# Side-chain replacements in a minibinder against an IrrE N-terminal-like protein

The target is a bacterial IrrE N-terminal-like domain-containing protein.

Target sequence: MTRSGYYKEMRALALSKRTEHNVQTSSLNLRTIRRLYKSEKIRIDPWDLKGSRVRAAYFCDNDDNSVMVNSNLPREPKLFALVHELKHHYVDRPSILKGLHTCGAYNENEMVEIGAEVFSAEFIYPEAEMRDLANRLGITSSSCTPTKVVEFKRSCLAIVSYKFIVKRFEWFGFCEEGHFKHEQFQKLEESLYGLPIYKQAWFQRYRARRKSSPSRFRP

Starting binder: MSLRDLFSLFFSFLRSAPGSSPATILRILEMLMNRLEEFLKSGKSSSPSDDDYDGRDEIKTIKDFLKIFKIFLERREERRKREKEEE

Computed backbone of the complex, before any changes:
Amino acid sequence: MTRSGYYKEMRALALSKRTEHNVQTSSLNLRTIRRLYKSEKIRIDPWDLKGSRVRAAYFCDNDDNSVMVNSNLPREPKLFALVHELKHHYVDRPSILKGLHTCGAYNENEMVEIGAEVFSAEFIYPEAEMRDLANRLGITSSSCTPTKVVEFKRSCLAIVSYKFIVKRFEWFGFCEEGHFKHEQFQKLEESLYGLPIYKQAWFQRYRARRKSSPSRFRP
Amino acid sequence: MSLRDLFSLFFSFLRSAPGSSPATILRILEMLMNRLEEFLKSGKSSSPSDDDYDGRDEIKTIKDFLKIFKIFLERREERRKREKEEE
Repeated sequence: MTRSGYYKEMRALALSKRTEHNVQTSSLNLRTIRRLYKSEKIRIDPWDLKGSRVRAAYFCDNDDNSVMVNSNLPREPKLFALVHELKHHYVDRPSILKGLHTCGAYNENEMVEIGAEVFSAEFIYPEAEMRDLANRLGITSSSCTPTKVVEFKRSCLAIVSYKFIVKRFEWFGFCEEGHFKHEQFQKLEESLYGLPIYKQAWFQRYRARRKSSPSRFRP
Repeated sequence: MSLRDLFSLFFSFLRSAPGSSPATILRILEMLMNRLEEFLKSGKSSSPSDDDYDGRDEIKTIKDFLKIFKIFLERREERRKREKEEE
């Protein structure tokens, strides 16, 4: 099977699994992915290893399917990591059981890991939906600016990071690989739209007051 | 021998030791990884160059994966002990 044929199959599988589980882009979040994991009988087991680049790992044997996930991940990367390991469960379980490769952050087969990324991107945010929003915002190969990327992220209903959006736009051909490598999108968003709630002075005073209030839940 | 070949040998060893307990296999793999890390540090001790093979990122990733695998095995064993006691 060719690499492009494999990636095409991964995208098709992602759309098929969205239909099977009635997944909508606007309702896919950590709660709904955990519900999907439960229906697939896959255990989620968080771990707290600071400084690790490993986001998640899929482990299986004949009686047990488990995903270990880094508890320190922000919401968007955590969702992506959980969907990434779901592809290994759907596609790679037979090969893992035979000992042909180890799933997780380190894998000898580059095609298998890129396939998991392709599956995950399509599962979380189908290309057709993403292109439709980009078209409505006037985003093309000649108009893919940092400001437009910020506008896109603020307008979309998917739980995705700036890195996700940039990588998908590279795949669409709206920009060259690495075009936004040095872009600080969060700072740009703040300059255009103001500080998020968690950085505002009133909220920081609220958090500080609650931290100093001792015993909301004292036994 | 390339670092990629060494990783292939490493995973081949993991496949070929099915008769050993998971804890024994993990201990041997940790020893091999520590040896590999010492070898790489020894080869880079006097050279700050960017042309160095970047096997450190791969080694750290494998070490992190082994730590996670160790945690997984420990927690799985605890769950299985708990399930036996409930029977």

Every structure and outcome described here is computed rather than measured.

## 1. Variant K67L, I68M

In binder helix 3, Lys67 touches target Leu49, and Ile68 rests on target Trp47, Val54 and Met68. What do K67L and I68M do?

Result: The variant comes out ahead in the prediction and becomes the parent sequence. Leu67 lies against target Trp47, while the new methionine keeps the isoleucine's partners and adds target Ala56. Together they probably cover this hydrophobic patch more fully.

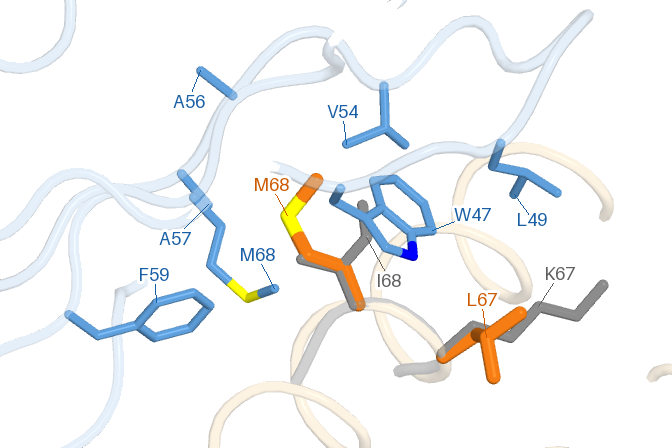
I68M and K67L near target Trp47, Leu49, Val54 and Met68, with old side chains gray, new ones orange and target residues blue. Throughout, dashed lines are the polar contacts of just the one model drawn; some don't hold up in repeat predictions, and the text doesn't count them.

## 2. Variant P18K, F72Y

Binder Pro18, in helix 1, has no lasting target contact, while Phe72, in helix 3, meets target Phe59, Ser66 and Met68. How do P18K and F72Y fare?

Result: Predicted affinity increases, and both replacements are kept. Tyr72 preserves the ring's packing and adds a hydrogen bond to target Asp64. That bond is a plausible cause, though Lys18 could contribute without touching the target.

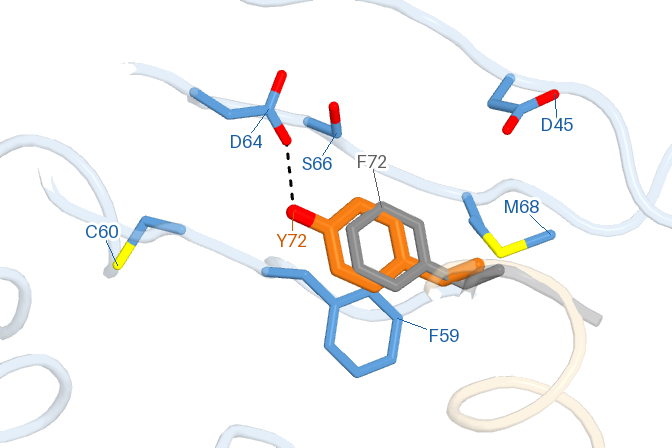
F72Y beside target Phe59, Asp64, Ser66 and Met68.

## 3. Variant F65H, M68I

Binder Phe65 contacts target Ala57, Phe59 and Cys103, and binder Met68 spans target Trp47, Val54, Ala56, Ala57, Phe59 and Met68. What follows from F65H with M68I?

Result: The prediction is about level, so the parent sequence stays. Ile68 misses both alanines, while His65 turns to target Val54, Ala105 and Tyr106. Gains and losses may cancel.

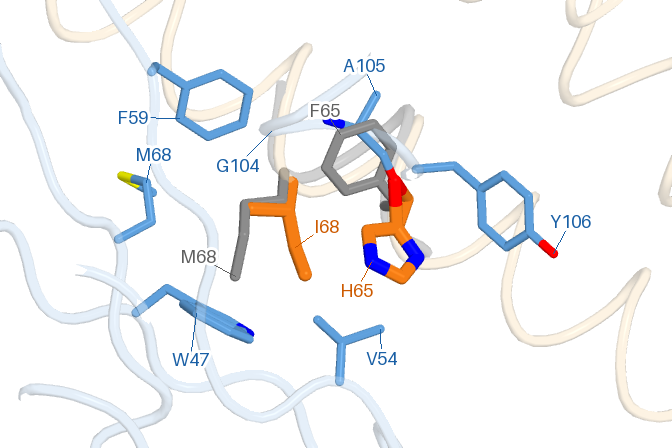
M68I and F65H among target Trp47, Val54, Phe59, Ala105 and Tyr106.

## 4. Variant F69D, R76Y

Binder Phe69 lies on target Phe59, and binder Arg76 forms a salt bridge with target Asp61. What happens with F69D and R76Y?

Result: This pair is expected to hurt greatly and is dropped. Asp69 sets a charge against the target's aromatic ring, and Tyr76 trades the salt bridge for a hydrogen bond to Asp61 and contact with target Asp64. Either change could be costly.

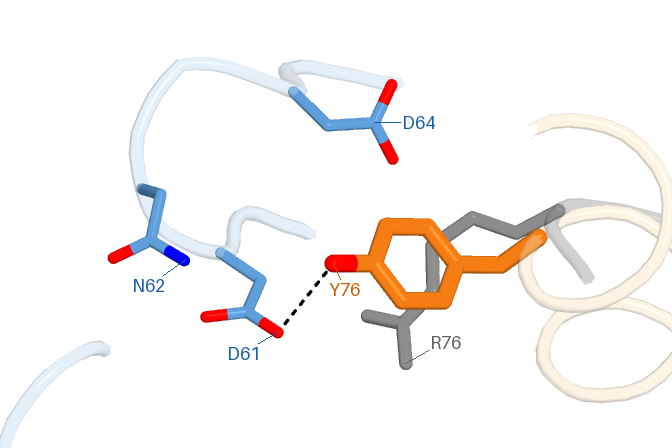
R76Y near target Asp61, Asn62 and Asp64.

## 5. Variant R4D, F7I, F11Y

In binder helix 1, Arg4 has no regular partner, Phe7 touches target Tyr106, and Phe11 touches target Leu100. How does the combination R4D, F7I and F11Y compare?

Result: It is superior by the score and becomes the parent sequence. None of the new residues holds a consistent target contact, although binder Lys18 now reaches target Lys98. The contacts do not readily explain the gain.

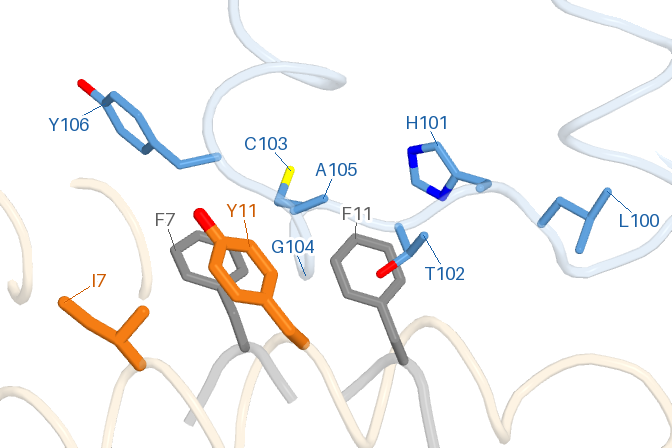
F11Y and F7I beside the target segment from Leu100 to Tyr106.

## 6. Variant L14V, D64T, L67R

Binder Leu14 has no stable target contact. Binder Asp64 touches target Leu49 and hydrogen-bonds to target Ser52, while binder Leu67 grazes Leu49. What is the effect of L14V, D64T and L67R?

Result: The variant falls far behind in the prediction and is discarded. The binder cannot be placed reliably, so its new contacts are unknown. Removing a hydrogen-bonding carboxylate and adding a charge near a hydrophobic patch are both possible causes.

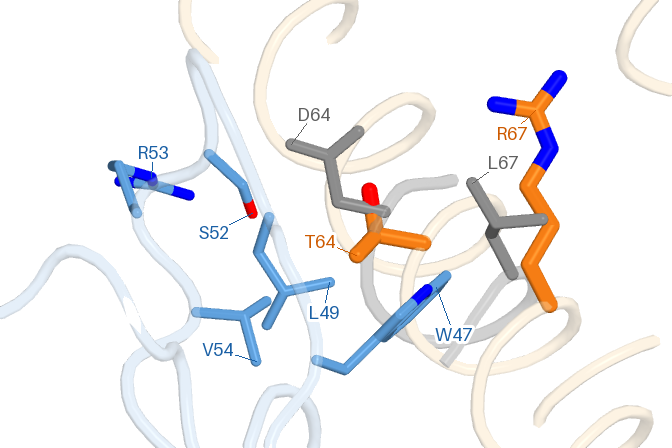
D64T and L67R near target Trp47, Leu49, Ser52 and Val54.

## 7. Variant I71D, R76K

Binder Ile71 touches target Met68, and binder Arg76 pairs with target Asp61. What do I71D and R76K change?

Result: Predicted affinity is essentially unchanged, and the parent sequence stands. Lys76 maintains the salt bridge, suggesting that either basic side chain serves. Asp71 contacts target Trp47 and Met68, perhaps near enough to solvent for its charge to be tolerated.

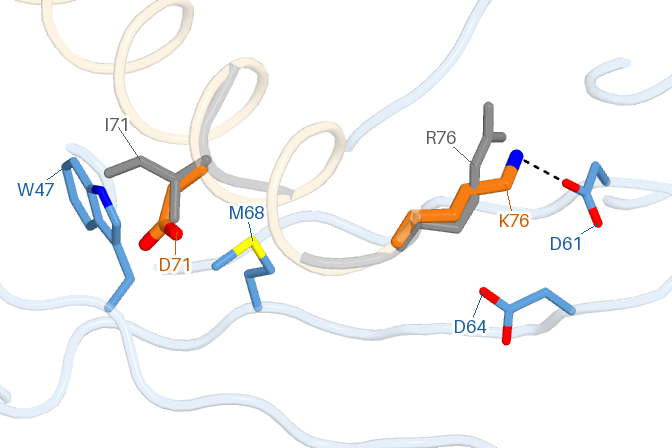
I71D and R76K with target Trp47, Asp61, Asp64 and Met68.

## 8. Variant K18E, D64W

Binder Lys18 hydrogen-bonds to the backbone of target Leu97 and touches target Lys98 and Gly99. Binder Asp64 meets target Leu49 and bonds to Ser52. How do K18E and D64W perform?

Result: The pair is inferior by the score and is not kept. Glu18 only brushes its loop, while Trp64 covers target Leu49, Ser52 and Val54 without a hydrogen bond. Added bulk apparently fails to repay the lost polar contacts, which include two salt bridges farther along helix 3.

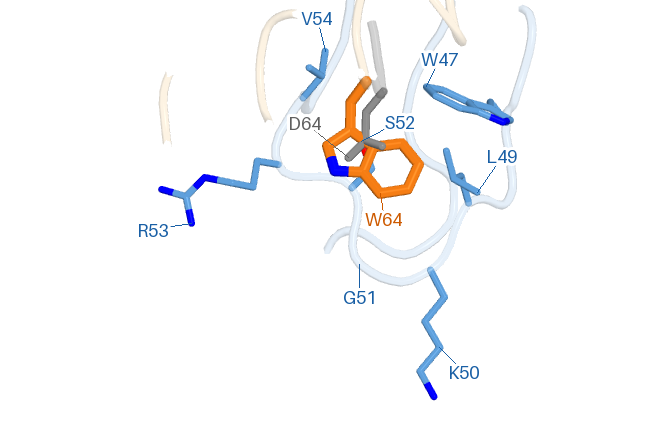
D64W beside target Leu49, Ser52 and Val54.

## 9. Variant K60R, M68F, I71K

Binder Lys60 skims target Gly51, binder Met68 fills the hydrophobic patch between target Trp47 and Phe59, and binder Ile71 touches target Met68. What comes of K60R, M68F and I71K?

Result: Predicted affinity decreases, leaving the parent sequence in place. Phe68 gains target Leu49, Val69 and Asn70 but loses Ala57 and Phe59. Lys71 lies on target Trp47 and Met68, and Arg60 finds no lasting partner. The rigid ring may fit less well than flexible methionine, though the other replacements could share the cost.

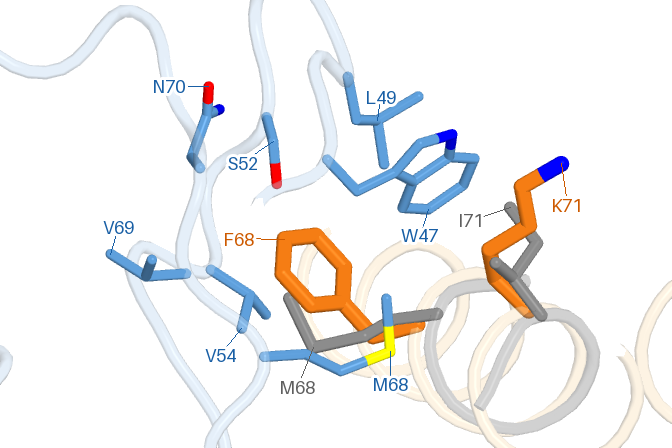
M68F and I71K among target Trp47, Leu49, Val54, Met68, Val69 and Asn70.

## 10. Variant F65Y, F69N, Y72F

Binder Phe65, Phe69 and Tyr72 all touch target Phe59, and Tyr72 also bonds to target Asp64. Where do F65Y, F69N and Y72F leave the design?

Result: They leave it far behind in the prediction and are rejected. The binder shifts, Tyr65 contacts target Val54 and Ala57 but not Phe59, and Phe72 lacks the hydrogen bond. Asn69 still touches target Phe59 but offers no ring. Disrupting this aromatic cluster is a likely cause.

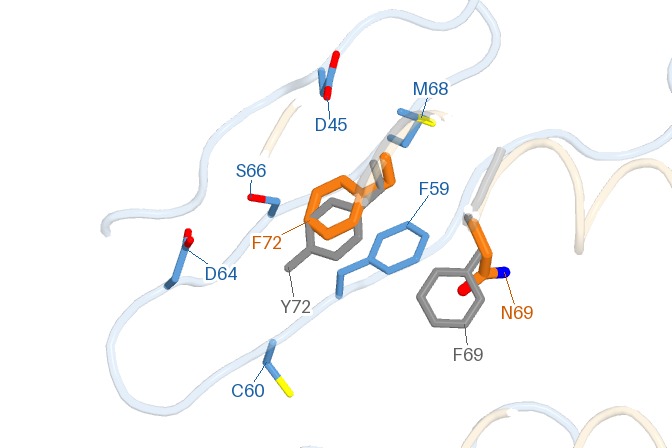
Y72F and F69N near target Phe59, Asp64, Ser66 and Met68.

## 11. Variant K60H, L67Q, M68L

Binder Lys60 and Leu67 lightly touch target Gly51 and Leu49, respectively, while binder Met68 reaches across the hydrophobic patch. What is predicted for K60H, L67Q and M68L?

Result: The combination is expected to hurt and is set aside. His60 meets target Arg53 and Gln67 meets target Leu49, but Leu68 misses target Val54, Ala56 and Ala57. Binder Asp64 also trades its bond to target Ser52 for one to the Arg53 backbone. Thinner hydrophobic coverage may contribute.

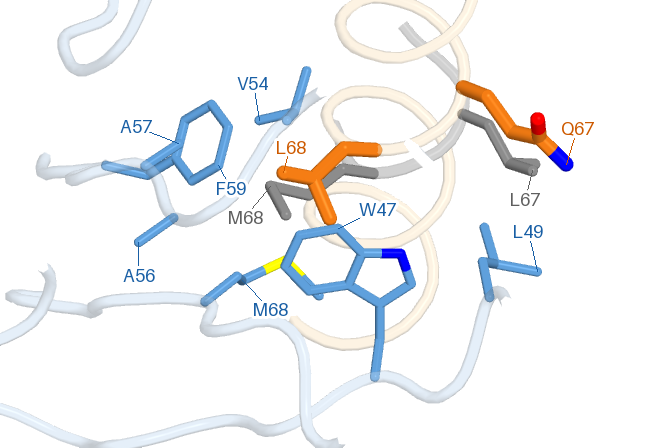
M68L and L67Q with target Trp47, Leu49, Val54, Phe59 and Met68.

## 12. Variant F69M, R79Q

Binder Phe69 rests on target Phe59. Binder Arg79 lies against the like-charged target Arg43 and forms salt bridges with target Asp45 and Asp64. How do F69M and R79Q compare?

Result: Predicted affinity decreases, so neither is retained. Met69 still touches target Phe59, but binder Phe65 no longer does. Gln79 only grazes target Arg43 and cannot form salt bridges, a loss that may outweigh any relief from repulsion.

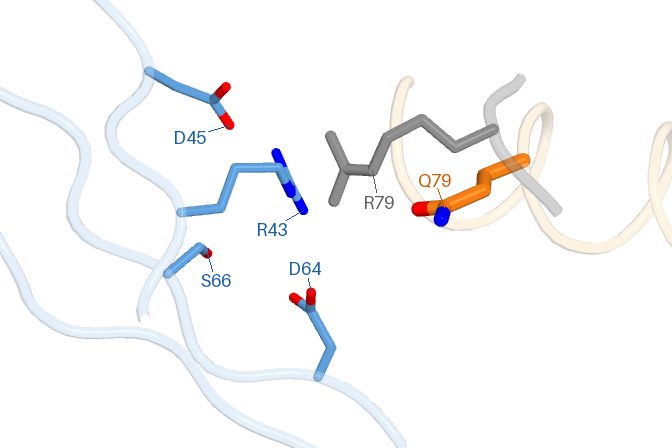
R79Q near target Arg43, Asp45, Asp64 and Ser66.

## 13. Variant Y11F, K18H, F69R

Binder Tyr11 lacks a steady partner, Lys18 contacts target Leu97 through Gly99, and Phe69 sits on target Phe59. What do Y11F, K18H and F69R bring?

Result: The variant is markedly inferior by the score and is dropped. The binder moves, Phe11 remains unengaged, and His18 makes only glancing contacts. Arg69 touches target Phe59, but its long, charged side chain may substitute poorly for a ring.

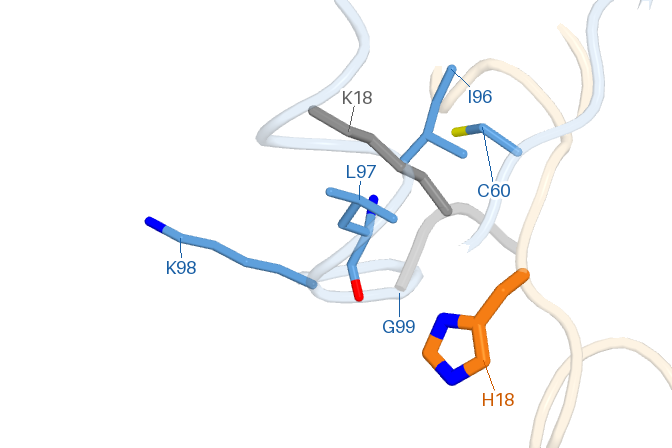
K18H near target Ile96, Leu97 and Gly99, with the old binder laid onto the new pose.

## 14. Variant K18Q, I25R, L29V, F69H

Binder Lys18 bonds to the target Leu97 backbone, and Phe69 touches target Phe59. Ile25 and Leu29, in binder helix 2, have no lasting target contacts. What is the outcome of K18Q, I25R, L29V and F69H?

Result: The set is expected to help and becomes the parent sequence. Gln18 hydrogen-bonds to the backbone of target Cys60 and lies against target Ile96 and Leu97. His69 keeps a ring on target Phe59, Arg25 brushes target Cys60 and Asp61, and Val29 stays clear. Binder Arg15 gains target Gly99, Leu100 and His101, so better seating of helix 1 may outweigh several polar contacts lost from helix 3.

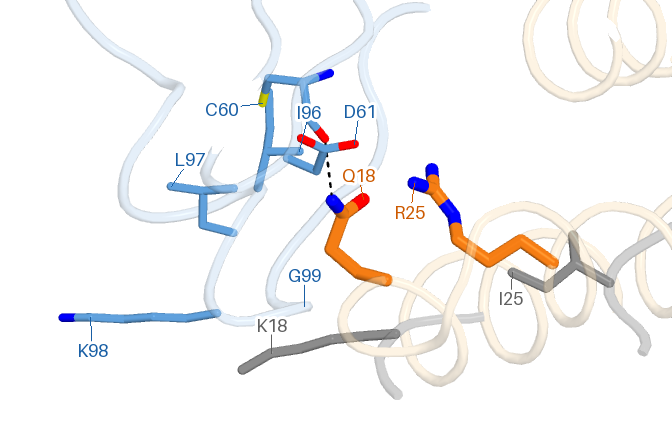
K18Q and I25R beside target Cys60, Asp61, Ile96 and Leu97.

## 15. Variant Q18K, D57E

Binder Gln18 bonds to the target Cys60 backbone, while binder Asp57 holds target Arg53 through a salt bridge and a backbone hydrogen bond. How do Q18K and D57E fare?

Result: Predicted affinity decreases sharply, and the parent sequence stays. Lys18 touches only target Gly99, and binder Arg15 loses its packing on that loop. Glu57 scarcely reaches target Arg53, suggesting that side-chain length matters as well as charge.

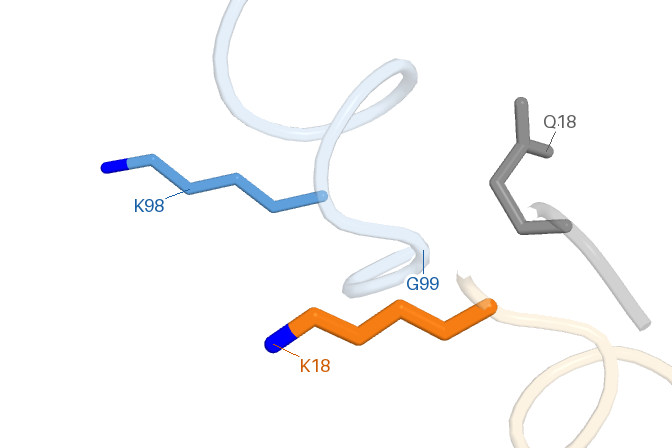
Q18K near target Lys98 and Gly99, with the old binder laid onto the new pose.

## 16. Variant S8D, D54A

Neither binder Ser8, in helix 1, nor Asp54, in helix 3, contacts the target consistently. What do S8D and D54A do?

Result: The variant is about even by the score and is not adopted. Some contacts rearrange elsewhere, but neither new side chain engages the target, which probably explains the tolerance.

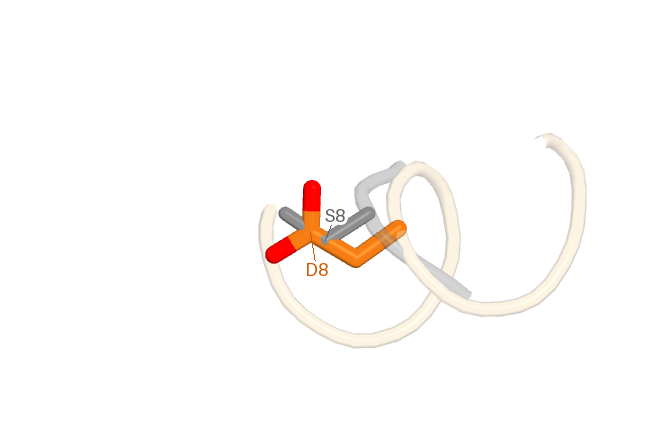
S8D, with no target residue close enough to be drawn.

## 17. Variant Q18K, I59T

Binder Gln18 contacts target Cys60, Ile96 and Leu97, while binder Ile59 has no regular target partner. What follows from Q18K with I59T?

Result: This pair comes out far behind in the prediction and is discarded. Lys18 bonds to the backbone of target Lys98 instead of Cys60, and Thr59 stays unengaged. Binder Lys60 loses its contacts with target Gly51 and Arg53. Two large setbacks sharing Q18K point to glutamine's importance, although neither isolates it.

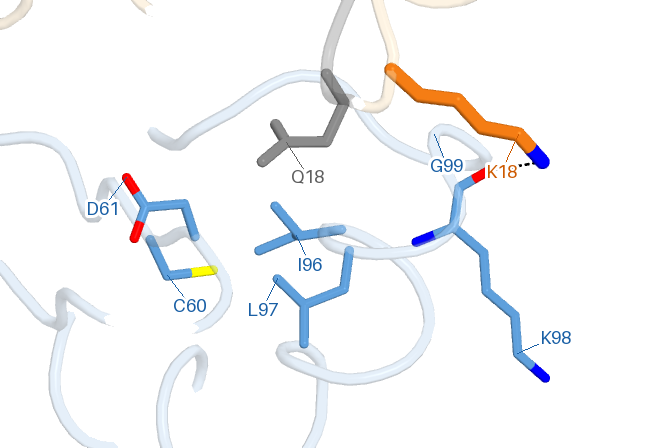
Q18K among target Cys60, Ile96, Leu97, Lys98 and Gly99.

## 18. Variant Y11R, R79Q

Binder Tyr11 now lies on target Thr102, Ala105 and Glu108. Binder Arg79 touches target Arg43 and forms a salt bridge with target Asp64. What is the effect of Y11R and R79Q?

Result: The replacements are expected to hurt and are not kept. Arg11 touches target Thr102, Tyr106 and Glu108 and bonds to the Tyr106 backbone, while Gln79 gives up the salt bridge. Since both variants carrying R79Q fall behind, that lost charge is a reasonable suspect.

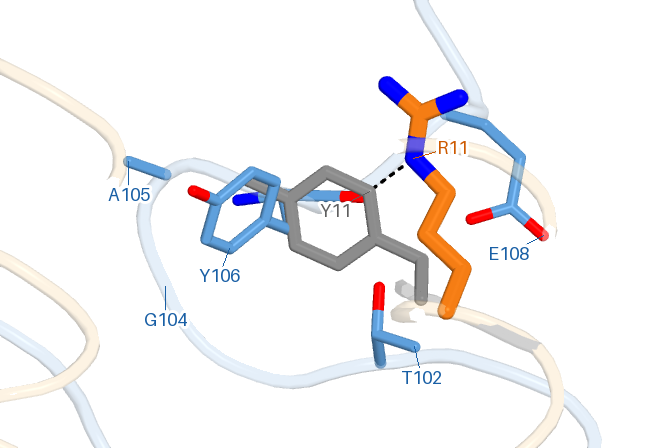
Y11R beside target Thr102, Ala105, Tyr106 and Glu108.

## The final design

Variant 14 is the best overall, far superior to the start by the score and with a confidently predicted interface. It carries R4D, F7I, F11Y, P18Q, I25R, L29V, K67L, I68M, F69H and F72Y.

Final binder: MSLDDLISLFYSFLRSAQGSSPATRLRIVEMLMNRLEEFLKSGKSSSPSDDDYDGRDEIKTIKDFLLMHKIYLERREERRKREKEEE

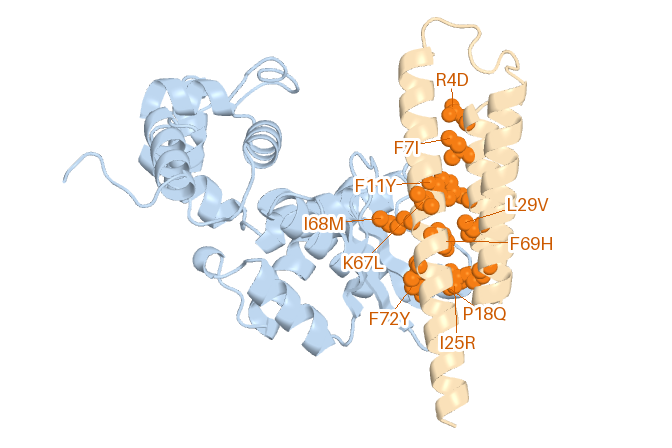
The whole final complex, with the target pale blue, the binder pale orange and side chains that differ from the start as orange spheres.

## What this target wants from a binder

The predictions favor a hydrophobic core on binder helix 3, though every inference comes from combined replacements. Binder Met68 spans the target's Trp47 to Phe59 patch, flanked by Leu67 and Ile71. Aromatic rings at binder positions 65, 69 and 72 surround target Phe59, with Tyr72 also bonding to target Asp64.

Around this core, the predictions favor well-placed polar groups. Binder Asp57 and Asp64 engage the target loop around Ser52 and Arg53. Binder Arg75, Arg76 and Arg79 pair with target Asp45, Asp61 and Asp64, and lysine appears acceptable at position 76. On helix 1, Tyr11 and Arg15 cover the target loop from Gly99 to Glu108, while Gln18 bonds to the target Cys60 backbone.

The predictions argue against nonaromatic residues at binder position 69, phenylalanine or leucine at 68, and polar side chains at 67. They also disfavor removing the charge at 64 or 79, lengthening Asp57, and returning Gln18 to lysine.